# Designing a nanobody against UPF0473 protein AOC36_06010

The target is UPF0473 protein AOC36_06010, from the Terrabacteria group.

Target sequence: MDETTMIVIDNEGNEVTMEILFTFKDDNYGKEYVLYINPEDEDGEVYVSSYTEEGELLDITDEQEWDMIEEVFNAFILKHDEDLVH

Starting nanobody, numbered sequentially along the chain: QVQLVESGGGLVQAGGSLRLSCAASGFISTGLLMAWYRQAPGKEREWVAAIKLIDGSTKYADSVKGRFTISRDNAKNTVYLQMNSLKPEDTAVYYCYVGGLKKYWGQGTQVTVSA

Predicted structure:
Amino acid sequence: MDETTMIVIDNEGNEVTMEILFTFKDDNYGKEYVLYINPEDEDGEVYVSSYTEEGELLDITDEQEWDMIEEVFNAFILKHDEDLVH
Amino acid sequence: QVQLVESGGGLVQAGGSLRLSCAASGFISTGLLMAWYRQAPGKEREWVAAIKLIDGSTKYADSVKGRFTISRDNAKNTVYLQMNSLKPEDTAVYYCYVGGLKKYWGQGTQVTVSA
């Protein structure tokens, strides 16, 4: 049960509790990233934001930055796939 | 460039069984979850079942609980939907789906359940 969670505000102003999949830092962009899901959603959509030291979540708009994040996500899934989904 | 290929659809009498397969190909063979959706003529596509790839947990729509089972093989590139006790209302095109940072859909396979 000890999953890390965070609160995000949706487009209607409601607080939504999200489950954090993982975070990582990328030295080329100099940013830290959080990947998270809505545990009530059935479609497996994964959200990603960068965040500041103050905890502000920022959108990812650069295509190369997205490509890097996708590579990190795929590596994360492959690692956990070996451990959990046999 | 992920490609999803469904197979196993067909015509079956009510009460019968079918097993659908979905093979994922391309560089990304996994996402956060794989799922089955279905769409009957004139209706919206509806979620049927899902399996999370990170922990193997499963969920089912109420309409199929106890009759359908989603599973994944040891190669982890193929997901199955075992459909038992089929009813005419299960008639639909069944779509394989992978969700994660991106969403991928298969072409669909027709399942027809005759009375």

All structures and effects on binding here are computed predictions, not measurements.

## CDR3 and CDR1 around the target's Val46

Problem: The binder's Gly100, in CDR3, forms backbone-to-backbone hydrogen bonds with target Gly44 and Val46. What does p.Gly100His do?

Solution: It is expected to reduce affinity sharply. No reliable complex emerges, perhaps because backbones this close leave no room for a side chain.

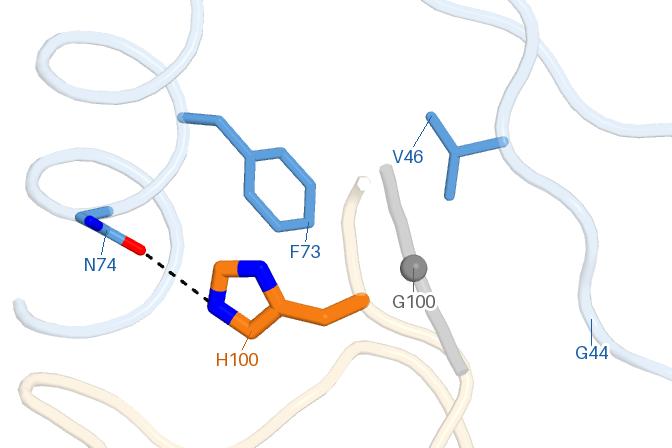
p.Gly100His near target Gly44, Val46, Phe73 and Asn74, with the old residue gray, the new one orange and the target blue. Only one of the repeated predictions is pictured each time, with dashes for its possible hydrogen bonds; the text goes by what most predictions agree on, which may be fewer bonds.

Problem: The binder's neighboring Leu101 rests against target Val46, Trp66, Ile69, Glu70 and Phe73. How does p.Leu101Ser compare?

Solution: It scores far below the parent sequence, the best design so far. Its placement is uncertain; small, polar serine probably cannot fill this largely hydrophobic site.

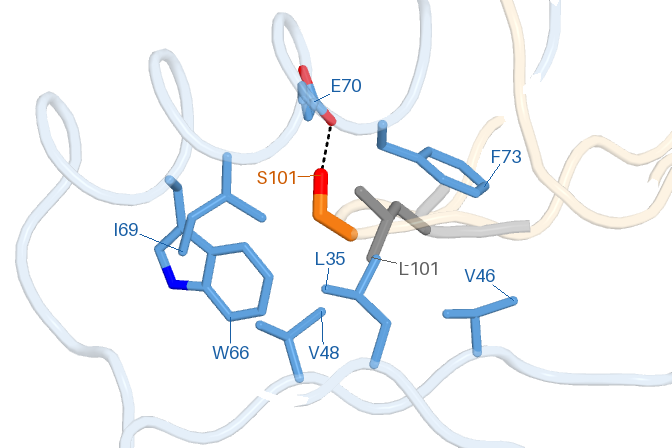
p.Leu101Ser among target Val46, Trp66, Ile69, Glu70 and Phe73.

Problem: In CDR1, the binder's Leu32 lies against target Leu21, Ile37, Gly44 and Val46. What follows from p.Leu32Phe?

Solution: The substitution is expected to enhance affinity and is carried forward. Phenylalanine keeps the same partners and probably covers this nonpolar patch more fully. Elsewhere, binder Thr30 gains contact with target Glu70, while binder Lys59 loses its salt bridge to target Glu42.

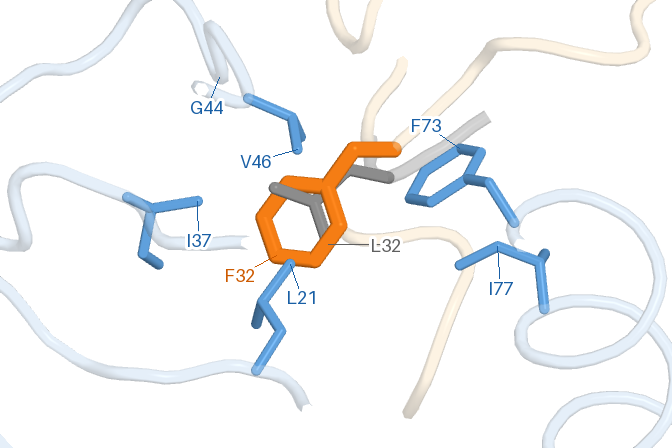
p.Leu32Phe with target Leu21, Ile37, Gly44 and Val46.

Problem: The binder's Leu101 now contacts target Val46, Glu70 and Phe73. How does p.Leu101Tyr fare?

Solution: It is a much poorer predicted binder, with no dependable binding mode. As serine also fares badly, the site seems to select for leucine's shape and nonpolar character.

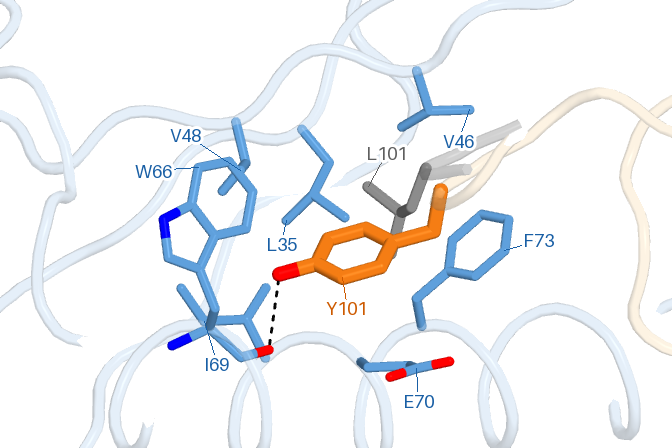
p.Leu101Tyr among target Val46, Trp66, Ile69, Glu70 and Phe73.

Problem: The binder's Phe32 covers target Leu21, Ile37, Gly44 and Val46. What is the effect of p.Phe32Trp?

Solution: This design ranks lower, so Phe32 stays. Tryptophan meets the same residues, and the salt bridge from binder Lys59 to target Glu42 returns. The contacts do not explain the drop, though the larger ring may fit less well.

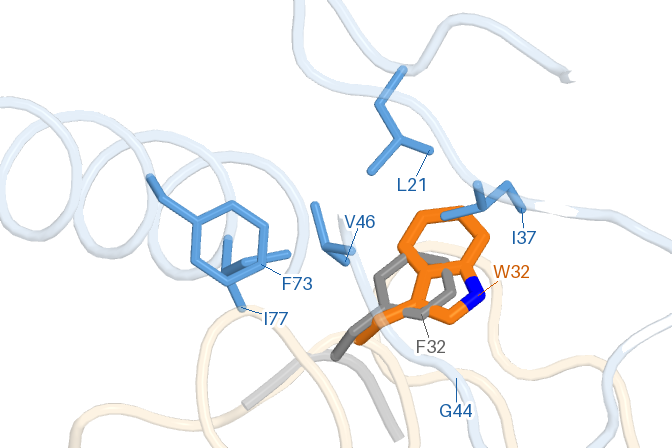
p.Phe32Trp with target Leu21, Ile37, Gly44 and Val46.

## CDR3 beside the target's acidic loop

Problem: The binder's Gly99 only grazes target Asp43 and Gly44. What happens with p.Gly99Thr?

Solution: It is expected to hurt badly. Threonine presses against target Gly44, which loses its backbone hydrogen bond with binder Gly100. Binder Tyr97 gives up its packing and backbone bond with target Asp43, bonding to that side chain instead. The added bulk probably disturbs the pairing of the loops.

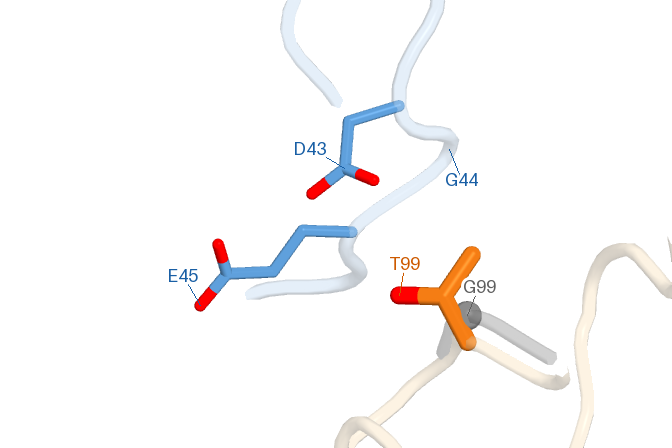
p.Gly99Thr beside target Asp43, Gly44 and Glu45.

Problem: The binder's Lys103 forms salt bridges with target Asp43 and Glu45 and leans on the latter. Where does p.Lys103Gln rank?

Solution: It ranks about level with the parent sequence, which is retained. Glutamine loses the salt bridges and only brushes target Glu45, suggesting that these charge pairs add little.

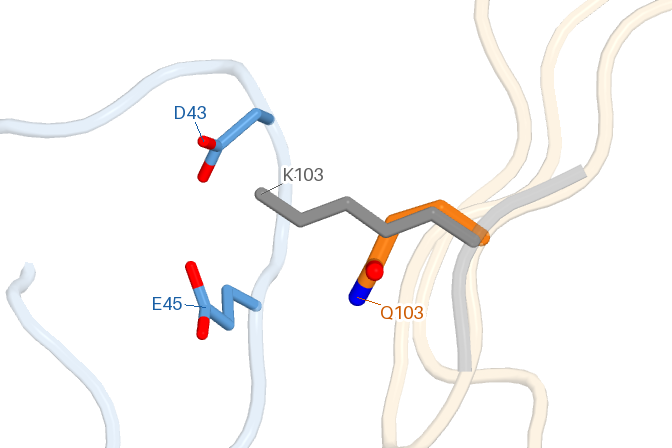
p.Lys103Gln beside target Asp43 and Glu45.

## CDR1 along the target's helix

Problem: The binder's Gly31 makes only slight contact with target Phe73 and Ile77. What does p.Gly31Ala do?

Solution: It scores above the parent sequence and is kept. Contact remains just as slight and does not explain the gain. A methyl group may steady the loop while taking little space.

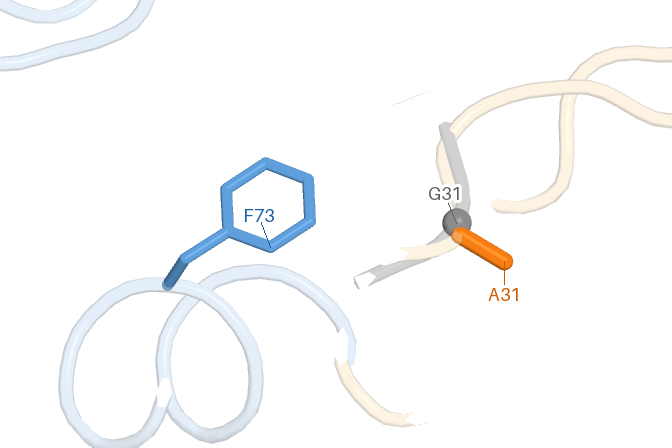
p.Gly31Ala near target Phe73.

Problem: The binder's Ala31 likewise skims target Phe73 and Ile77. How does p.Ala31Trp compare?

Solution: It ranks far lower. Tryptophan hardly engages those residues, although binder Thr30 gains a backbone hydrogen bond to target Asn74. The contacts offer no clear cause; CDR1 may struggle to accommodate the ring.

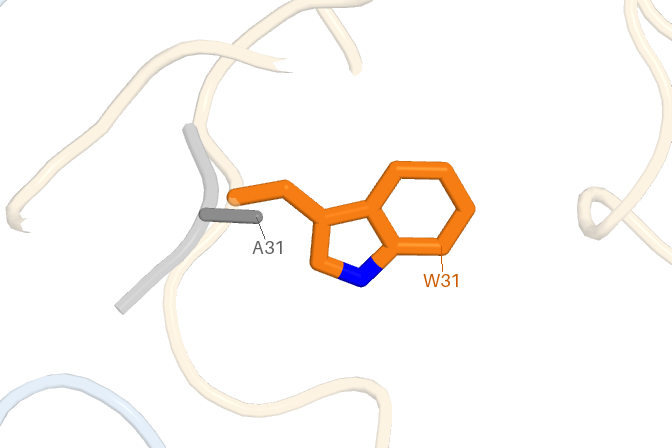
p.Ala31Trp, with no target residue close enough to be drawn.

Problem: The binder's Thr30 sits against target Glu70. What follows from p.Thr30Gly?

Solution: This is a better predicted binder and becomes the parent sequence. Gly30 makes a backbone hydrogen bond to target Asn74, and binder Ser29 trades packing against Asn74 for hydrogen bonds to it and to target Glu70. In CDR2, Leu53 gains contact with target Ile77, while Ile54 leaves target Phe76. Removing the side chain probably lets CDR1 settle against the helix.

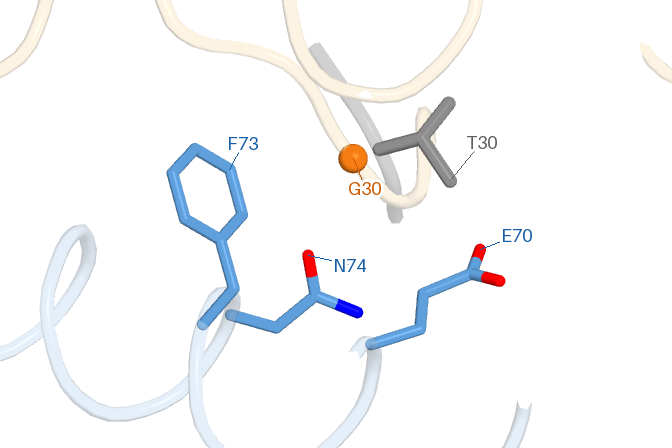
p.Thr30Gly beside target Glu70, Phe73 and Asn74.

## CDR2 and CDR1 around the interface

Problem: In CDR2, the binder's Ile54 touches target His80. What is the effect of p.Ile54Leu?

Solution: Predicted affinity is essentially unchanged, and Ile54 stays. Leucine reaches target Phe76 as well as His80, but these similar side chains appear interchangeable here.

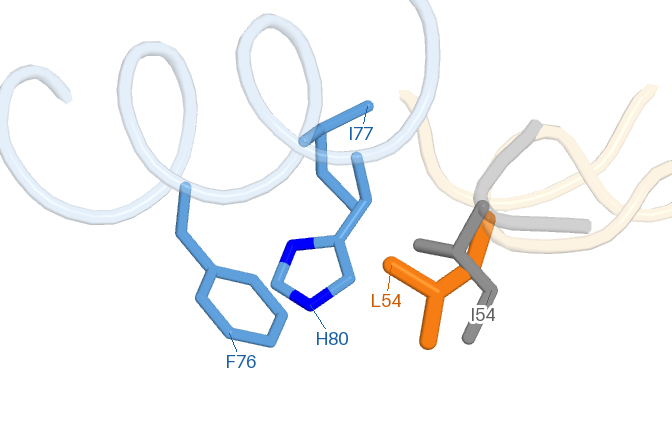
p.Ile54Leu with target Phe76, Ile77 and His80.

Problem: In CDR1, the binder's Leu33 rests on target Gly44. How does p.Leu33Phe fare?

Solution: It is expected to hurt and is not kept. Phenylalanine spreads across target Glu42, Asp43 and Gly44, and binder Ile54 regains target Phe76. A larger nonpolar surface may be a poor neighbor for acidic groups that favor water.

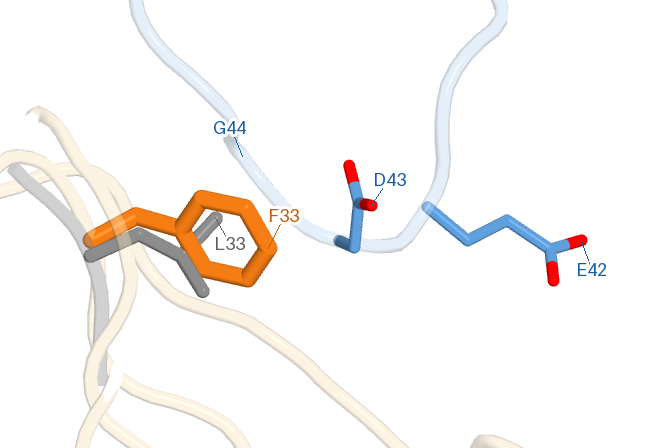
p.Leu33Phe against target Glu42, Asp43 and Gly44.

Problem: The binder's Ala31 now lightly touches target Phe73, Asn74 and Ile77. What happens with p.Ala31Ile?

Solution: It scores below the parent sequence. Isoleucine engages those residues no more closely; binder Phe27 loses contact with target Asn74, while binder Leu33 gains target Asp43. Together with tryptophan, this suggests that side chains much larger than alanine unsettle CDR1.

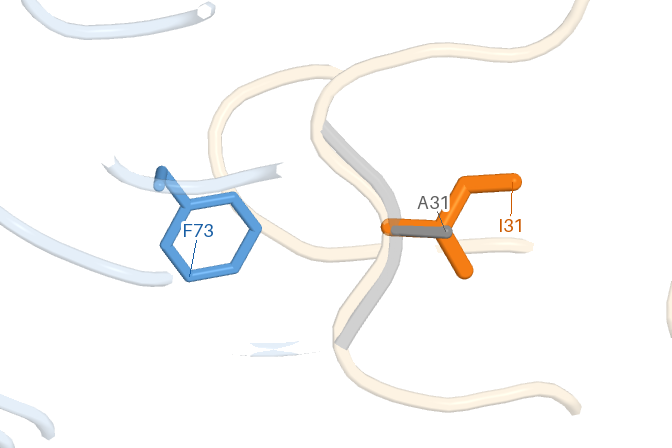
p.Ala31Ile near target Phe73.

Problem: The binder's Gly56, in CDR2, just brushes target Leu84. Where does p.Gly56Ala rank?

Solution: It scores about the same, and the parent sequence stands. Alanine's contact is equally faint, so this position probably contributes little.

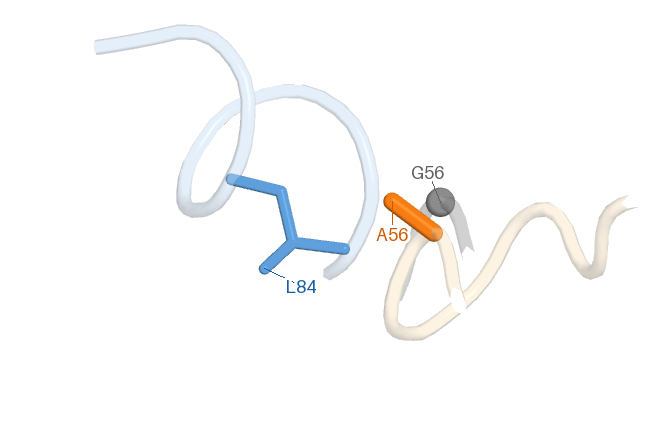
p.Gly56Ala near target Leu84.

## From the target's loop to its helix

Problem: The binder's Gly99 still grazes target Asp43 and Gly44. What does p.Gly99Glu do?

Solution: It is expected to reduce affinity greatly, and no convincing complex is predicted. As with threonine, crowding is a likely cause, and the acidic target loop may also repel glutamate.

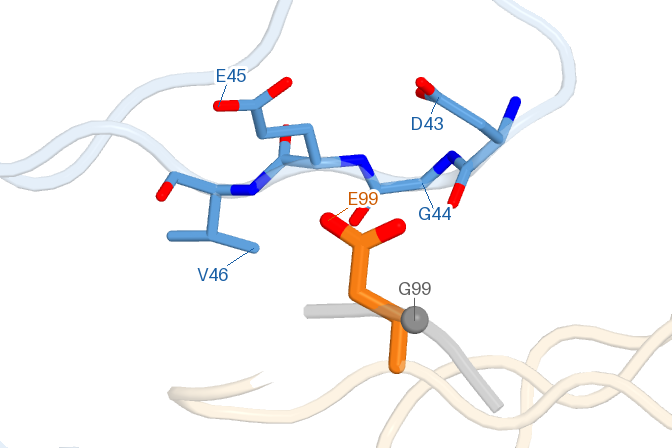
p.Gly99Glu, laid onto the earlier design's pose, beside target Asp43, Gly44, Glu45 and Val46.

Problem: The binder's Leu101 nestles against target Val46, Glu70 and Phe73. How does p.Leu101Trp compare?

Solution: It ranks far lower. Tryptophan keeps those partners and also reaches target Leu35, Trp66 and Ile69, yet wider contact need not mean a better fit. With serine and tyrosine also far behind, the site seems to need a medium-sized aliphatic side chain.

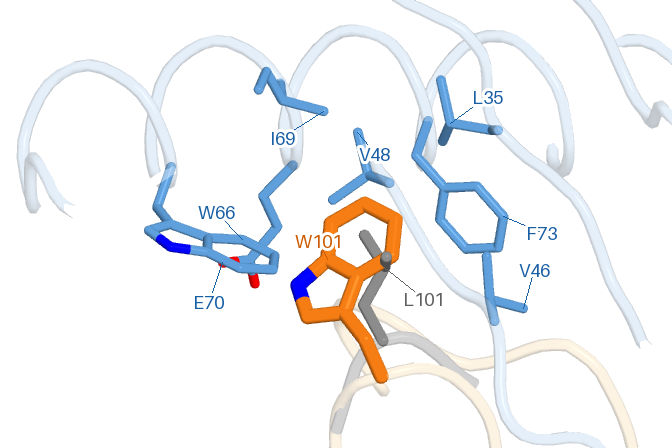
p.Leu101Trp among target Leu35, Val46, Trp66, Ile69, Glu70 and Phe73.

Problem: The backbone of the binder's Gly30 hydrogen-bonds to target Asn74. What follows from p.Gly30Leu?

Solution: It is a poorer predicted binder, so Gly30 stays. Leucine keeps that bond and contacts target Glu70, but binder Ser29 loses its hydrogen bonds to target Glu70 and Asn74, and binder Phe27 leaves Asn74. As with threonine, a side chain here seems to keep Ser29 from bonding.

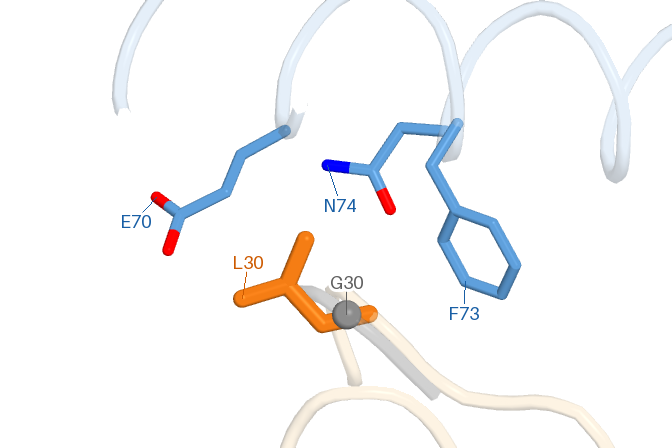
p.Gly30Leu beside target Glu70, Phe73 and Asn74.

## What this target wants from a binder

The best design carries p.Thr30Gly, p.Gly31Ala and p.Leu32Phe. It ranks far above the starting nanobody, and its interface is predicted with confidence.

Final sequence: QVQLVESGGGLVQAGGSLRLSCAASGFISGAFLMAWYRQAPGKEREWVAAIKLIDGSTKYADSVKGRFTISRDNAKNTVYLQMNSLKPEDTAVYYCYVGGLKKYWGQGTQVTVSA

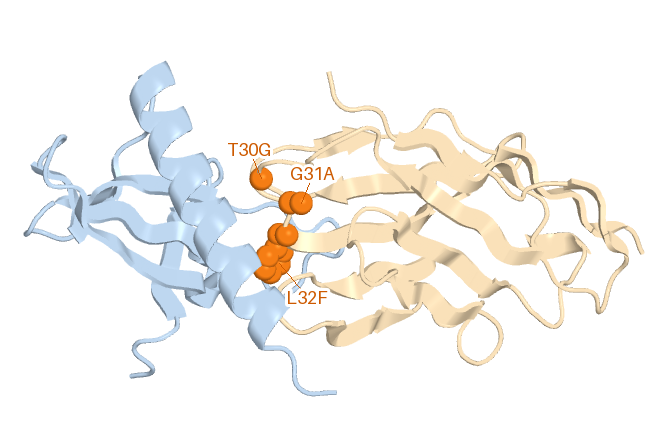
The final complex, with the target pale blue, the binder pale orange and side chains that differ from the start as orange spheres.

The predictions favor hydrophobic side chains of well-matched size: binder Phe32 over target Leu21, Ile37, Gly44, Val46 and Phe73, and binder Leu101 against target Val46, Glu70 and Phe73. They favor glycine at binder positions 99 and 100, where CDR3 pairs with the backbone of target Gly44 and Val46. Along the helix, they favor binder Ala31 and Gly30, the latter apparently letting binder Ser29 hydrogen-bond to target Glu70 and Asn74.

The substitutions tried at binder positions 54, 56 and 103 make little predicted difference. Salt bridges from binder Lys102 to target Glu70, and from binder Arg72 and Lys76 to target Asp81, appear in the model, but their importance is untested.

In the binder, the predictions argue against adding side chains at 30, 99 or 100, bulk at 31, tryptophan at 32, phenylalanine at 33, and serine or large aromatics at 101. On this target, they reward fit more than extra contact.